# Designing a minibinder against a bacterial class I SAM-dependent methyltransferase

Target sequence: MLSFELDDKYDLVFLGGLLMYLDESDVIALLQRLAPCLEPGGIILCRESTVRGETVTRDGEYPVVYRSVSVYRELFKRSGLIVQHVERNEPYVLMQMACELIKKWKEFVPARFQALRIVGPLAYGGIRLGNPWITRPPRALGIPFPKLENHFFVLGTASS

Starting binder: KKKVLFISPKYDYDEDDPSLRELVREYLKDVEVEFLDVEIDLPNFLDFLFDIISFLSIVKKIFYQ

Co-folded model of the target and the binder:
Amino acid sequence: MLSFELDDKYDLVFLGGLLMYLDESDVIALLQRLAPCLEPGGIILCRESTVRGETVTRDGEYPVVYRSVSVYRELFKRSGLIVQHVERNEPYVLMQMACELIKKWKEFVPARFQALRIVGPLAYGGIRLGNPWITRPPRALGIPFPKLENHFFVLGTASS
Amino acid sequence: KKKVLFISPKYDYDEDDPSLRELVREYLKDVEVEFLDVEIDLPNFLDFLFDIISFLSIVKKIFYQ
């Protein structure tokens, strides 16, 4: 459970990449603690990495839980919040696609050519310029590329 | 006039670089921004950069429409 004190009311509370480090009970507790800190008509905005299928838990030094949009919607409902809007974070998705393409490029290219450090930035720039054209074919074909997506969740209270 | 609370994990880059936070405040000068860093240390500068870019984009969309 995160420990902090809030003395003010806010029109917007932004949670950037935080919920993936919390189990479901901690997510609910956090959101229940933040909801009273909203001004009338205020919102909580979450930016989270998402998966298209089953919840994925990655172990390691910092265990992470990747949840789907559907799982997040249910968590937010259980927290007493209304999901007002869900929006795919296209700039972040493009960054993930670039990272995955660079990894694949490194698998096929001899190490001496990988020392050309301009390849990464060029690949990222090319994918950025092609947004959103690049993201549509994998979705249409059901291909999980990138493996992780990213979404904004706009949350309000029932009295908003 | 509007007040915004930005909560994120602490990213392990140029730690506590106030220039990025000052840039956010200047870019959103019609909005009062408060930052709250949580004690999860993450060594990923690109995630922080995109967190900031994403935050600025969505705040502009919500409050400056």

All structures and binding effects described here come from computed models of the complex, not from measurement.

## The first strand and second helix

The first variant combines P9L, S54D and F63N, and ranks lower than the starting design, which remains the template. Originally, binder Pro9 rests against target Gly17, Leu18 and Tyr21, binder Ser54 hydrogen-bonds to target Asn89, and binder Phe63 meets target Leu12. The variant cannot be placed reliably on the target, so its contacts offer no explanation.

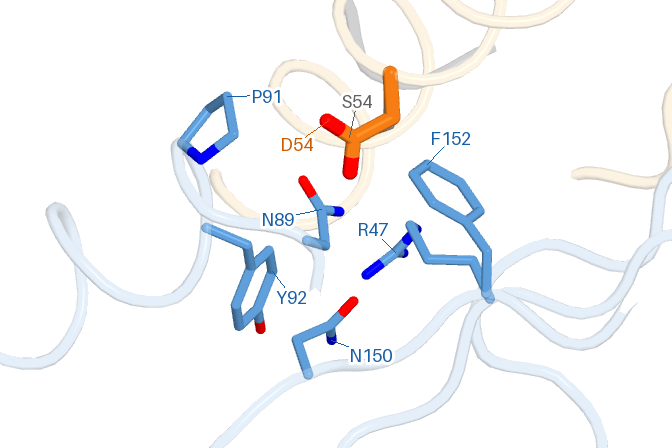
S54D near target Arg47, Asn89 and Phe152, overlaid on the earlier pose, with the old side chain gray, the new one orange and target residues blue. Throughout, dashed lines are the polar contacts of just the one model drawn; the text goes by what most predictions agree on, which may be fewer bonds.

Together, L36I, K61R and F63W are predicted to improve binding, and this variant becomes the template. Binder Ile36 retains the contact with target Phe4, and binder Arg61 the salt bridge to target Glu87. The larger Trp63 reaches target Asp11 as well as Leu12. Preserving interactions while covering more surface may help, though no mutation can be credited alone.

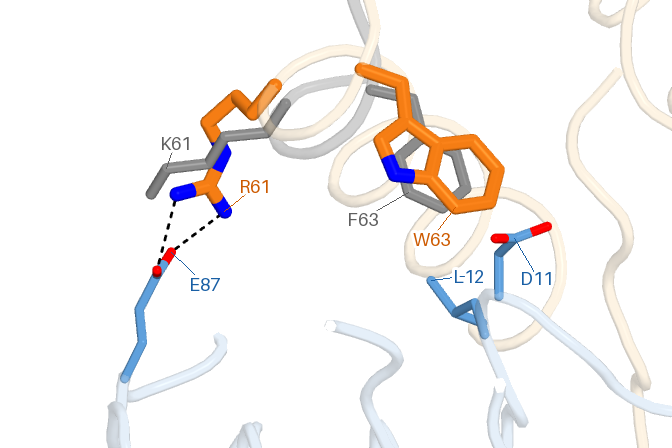
F63W and K61R with target Asp11, Leu12 and Glu87.

F55Y, in the second helix, is strongly disfavored by the calculation. The new tyrosine keeps target Phe14 and adds Leu45, but the binder moves, losing contacts with target Tyr92 and Gly16. A hydroxyl is probably costly in this nonpolar spot, where it finds no hydrogen-bond partner on the target.

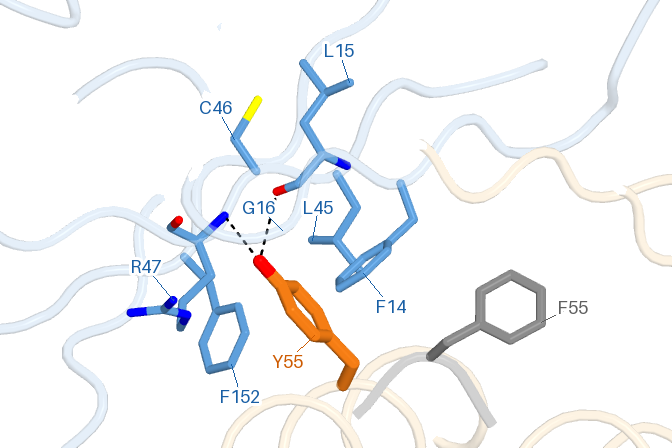
F55Y among target Phe14, Leu45 and Phe152.

## The strands around target Tyr10

The combination L5Q, E34D and S54Q is predicted to be neutral and is not kept. Binder Gln5 preserves the backbone pairing with target Leu12 and Phe14 and adds a hydrogen bond to Tyr10. Binder Asp34 still bonds to that tyrosine but no longer lies against it, while Gln54 bonds to target Asn89. Backbone pairing needs no particular side chain, which may explain the tolerance at position 5.

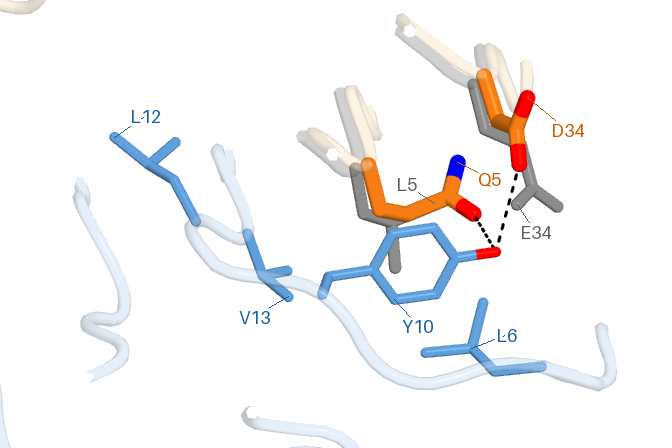
L5Q and E34D near target Leu6, Tyr10 and Val13, with the old binder overlaid on the new pose.

With Y11K, E34L and R61E, the design is expected to be a weaker binder. Binder position 11 has no consistent contact either way. Leucine at 34 cannot hydrogen-bond to target Tyr10, and reversing the charge at 61 removes the salt bridge to target Glu87. Either loss could contribute.

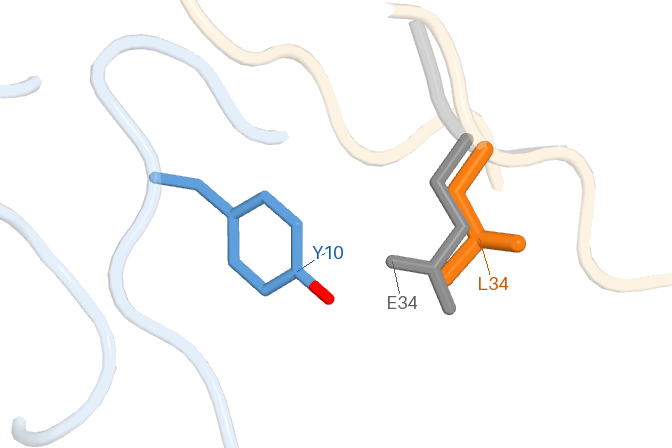
E34L beside target Tyr10.

## The surface around target Phe14, Gly16 and Tyr62

D51I, in the second helix, is predicted to improve binding greatly and joins the template. Binder Asp51 touches target Gly16 and forms a salt bridge with Arg47; isoleucine gives up that bridge and covers both Phe14 and Gly16. The binder repositions, and its first helix now engages the target: Leu23 meets target Trp105, while Tyr27 meets target Met97 and hydrogen-bonds to Glu100. Burying a carboxylate here may cost more than the salt bridge repays.

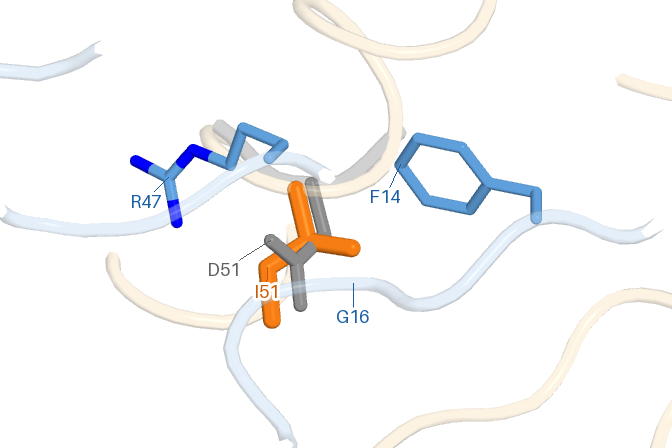
D51I with target Phe14, Gly16 and Arg47, the old binder overlaid on the new pose.

The variant carrying D41M, I51E and K60Y ranks lower. Binder Glu51 restores the bridge to target Arg47, but again puts a charge beside Phe14. Meanwhile, binder Met41 loses the hydrogen bond to target Tyr62, and Tyr60 loses the lysine's contact with target Met97 and salt bridge to Glu100. The regained bridge apparently cannot offset the other changes.

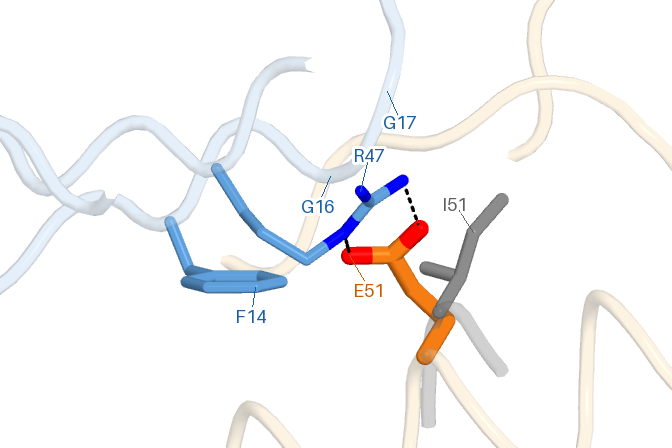
I51E near target Phe14, Gly16 and Arg47.

On its own, D41I is predicted to be deleterious. In the template, this loop aspartate lies against target Tyr62 and hydrogen-bonds to it; isoleucine only grazes the ring. The binder shifts and its Leu23 and Tyr27 disengage, suggesting that the loop's polar contact helps hold the whole arrangement.

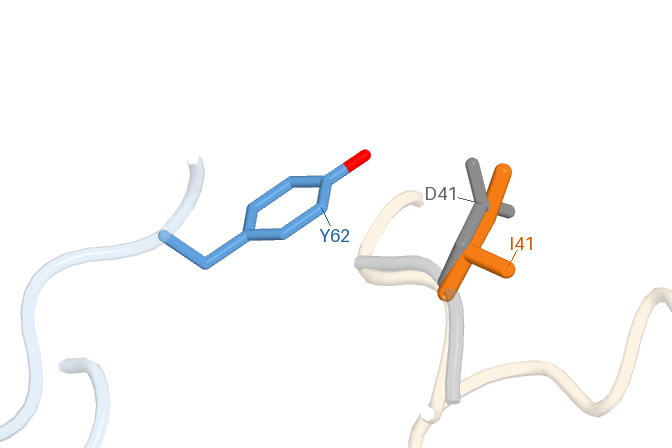
D41I beside target Tyr62.

The calculation disfavors I7F, F45Y and F50Y together. Binder Phe7 reaches additional target residues, Val13 and Leu18, but loses backbone pairing with Gly16. In the second helix, Tyr45 leaves target Pro121, and Tyr50 trades target Leu129 for Arg47 as the binder moves. Extra bulk may disturb the strand, and the hydroxyls may suit these nonpolar patches poorly.

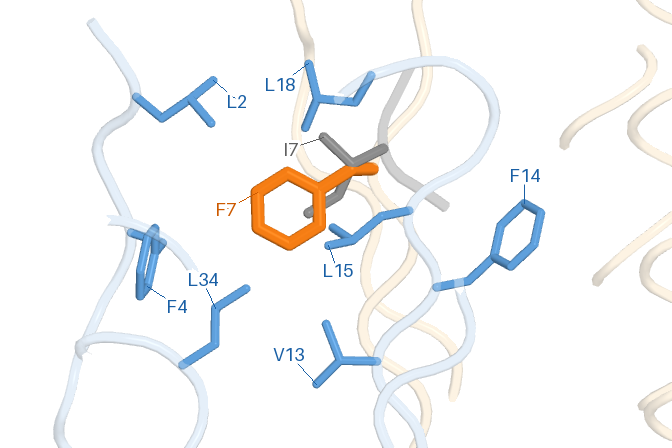
I7F among target Phe4, Val13, Leu15, Leu18 and Leu34.

D47Y leaves the ranking essentially unchanged and is not adopted. Binder Asp47 has no stable partner, whereas tyrosine reaches target Cys99. Other contacts disappear, including that of binder Phe50 with target Leu129, so gains and losses may cancel.

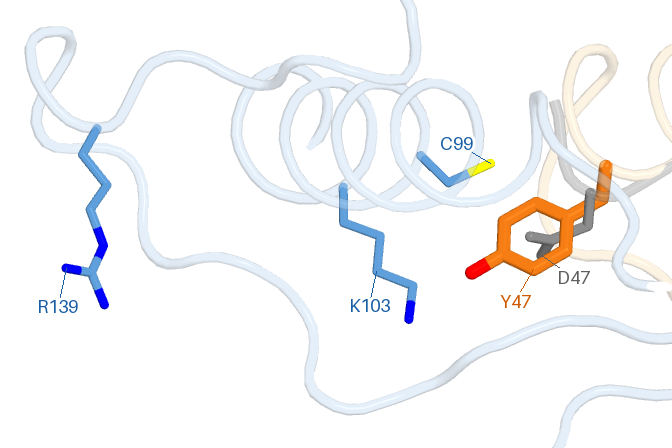
D47Y near target Cys99, Lys103 and Arg139.

S8G, in the first strand, is predicted to impair binding severely. Binder Ser8 only brushes target Gly16, yet with glycine there, binder Pro9 loses target Gly17, and binder Ile40 and Asp41 lose target Tyr62. Glycine's flexibility probably loosens the backbone that positions these residues. A side chain with little direct contact can still matter.

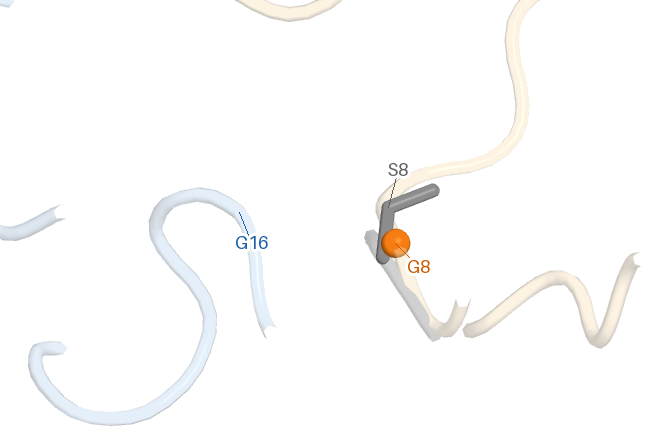
S8G next to target Gly16.

## The helical face and its margins

L20S, I53L and S54D jointly rank lower. Binder position 20 loses a marginal contact with target Leu122. Binder Ile53 nestles among target Leu94, Met97 and Ala98, but leucine holds none of them in the shifted complex. Binder Asp54 gains a salt bridge to target Arg47, which again fails to guarantee a better prediction.

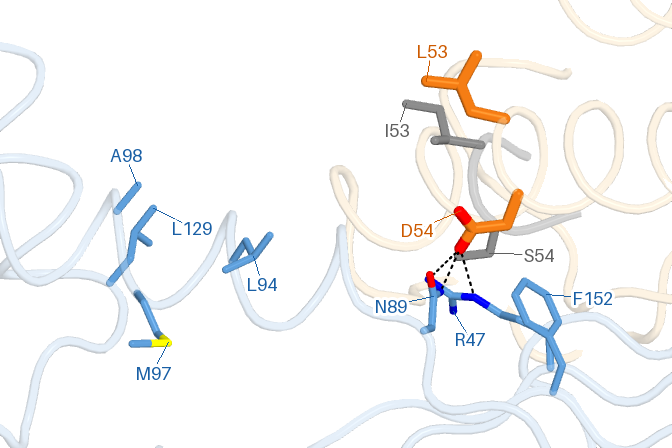
S54D and I53L with target Arg47, Asn89, Leu94, Met97 and Ala98.

A much weaker binder is expected from E34K, L49V and F55R. Binder Lys34 loses the hydrogen bond to target Tyr10, and the shorter Val49 no longer reaches target Gly125. Binder Arg55 abandons target Phe14 for a salt bridge with Glu87, and the binder is displaced. This fits a preference for a nonpolar ring at 55, although the mutation is not isolated here.

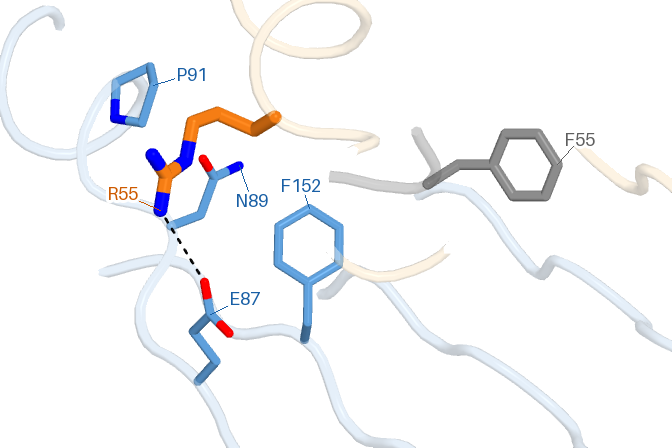
F55R near target Glu87, Pro91 and Phe152, with the old binder overlaid on the new pose.

For L46H, the predicted effect is neutral, and the template stays as it is. Binder Leu46 skims target Tyr124 and Gly125, while histidine sits more firmly against Tyr124. A salt bridge also appears between binder Asp17 and target Arg117. These peripheral additions seem to count for little.

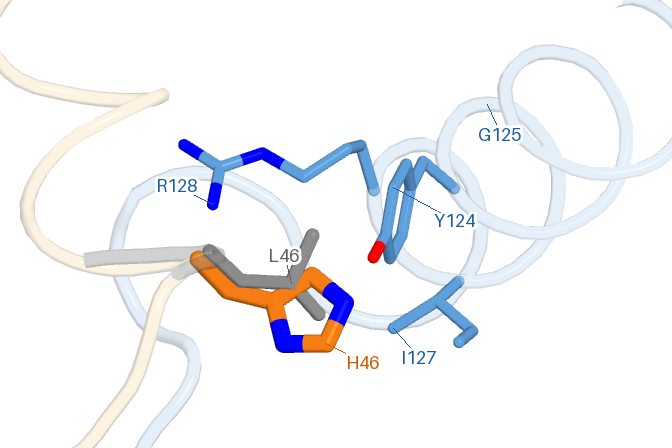
L46H near target Tyr124 and Gly125.

The variant with D17W, I53M and S57Y ranks about level with the template and is not retained. Binder position 17 stays marginal. As the binder shifts, its Met53 moves from the isoleucine's site to target Met95, and position 57 exchanges target Met97 for Phe152 and a hydrogen bond to Glu87. These contacts may compensate for those lost, including the ones made by binder Tyr27.

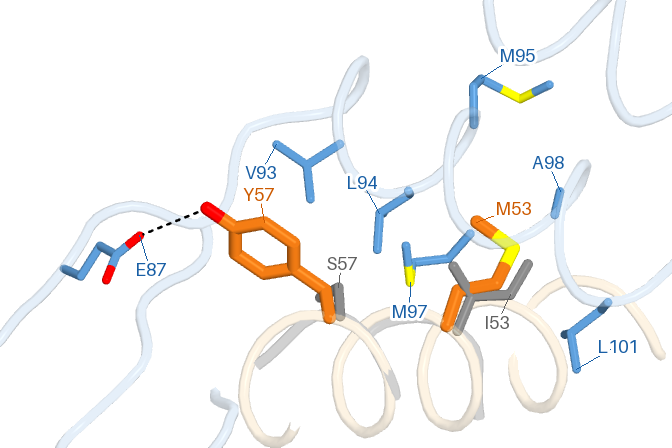
I53M and S57Y with target Glu87, Leu94, Met95 and Met97.

## The loop and the sheet-facing side chains

Combining D41S, D47E and I58L is predicted to be strongly deleterious. Binder Ser41 loses the hydrogen bond to target Tyr62, Glu47 still lacks a partner, and Leu58 keeps target Leu45 and Phe152. The binder moves, and its Leu23 and Tyr27 again disengage. This echoes D41I, but the contacts do not explain the size of the drop.

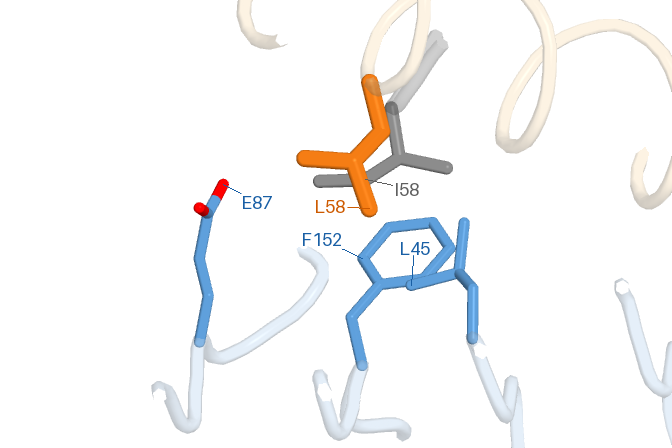
I58L with target Leu45, Glu87 and Phe152.

F6L, E26S and I51L together rank far lower. Each keeps its target partners: Phe14 for binder position 6, Phe108 for 26, and Phe14 and Gly16 for 51. However, binder Ile7 loses backbone pairing with target Gly16, and binder Pro9 loses Gly17. Side-chain shape may matter here beyond hydrophobicity, though the responsible mutation is unknown.

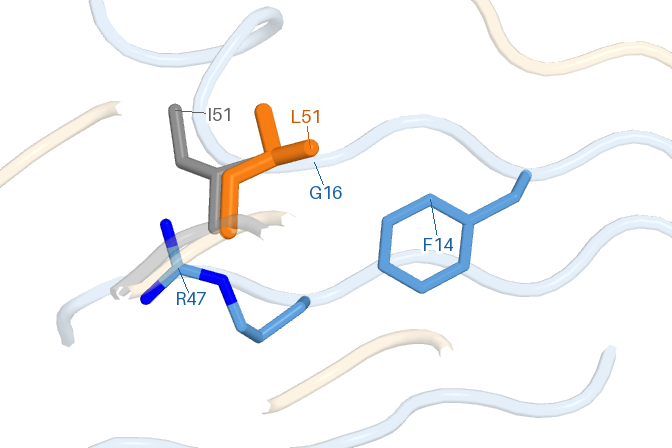
I51L with target Phe14, Gly16 and Arg47.

## What the target asks of a binder

The best design carries L36I, D51I, K61R and F63W. It ranks far higher than the start, with a confidently predicted interface.

Final sequence: KKKVLFISPKYDYDEDDPSLRELVREYLKDVEVEFIDVEIDLPNFLDFLFIIISFLSIVKRIWYQ

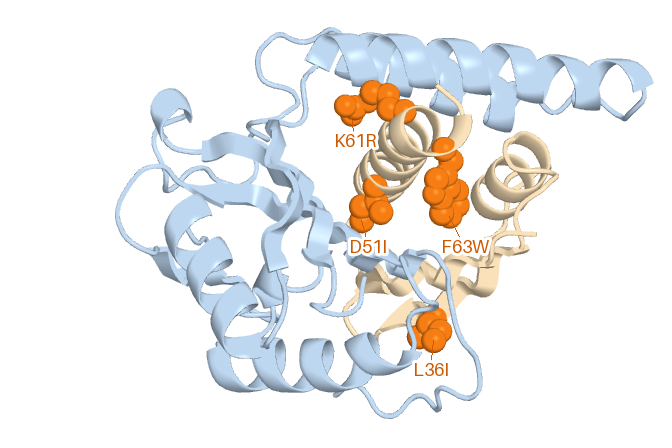
The final complex, with the target pale blue, the binder pale orange and the side chains changed from the start as orange spheres.

The predictions favor a binder whose strand residues 3, 5 and 7 pair with the target backbone from Asp11 to Gly16, with serine rather than glycine at 8. Target Phe14 is best served by nonpolar side chains: binder Phe6, Phe55 and Ile51, the clearest single gain. In the favored pose, binder Leu23, Tyr27, Ile53 and Leu56 also cover the target helix from Leu94 to Trp105, although the contacts of 27 and 53 appear replaceable.

Around this core, the models favor aspartate at binder position 41 for target Tyr62. Variants that hold their rank also keep an acid at 34 for target Tyr10, and positive charges at 60 and 61, which face target Glu100 and Glu87. Binder positions 46 and 47 appear tolerant. The calculations argue against polar groups at 55, against trading nonpolar packing for a salt bridge to target Arg47, and against assuming that similar hydrophobic residues are interchangeable.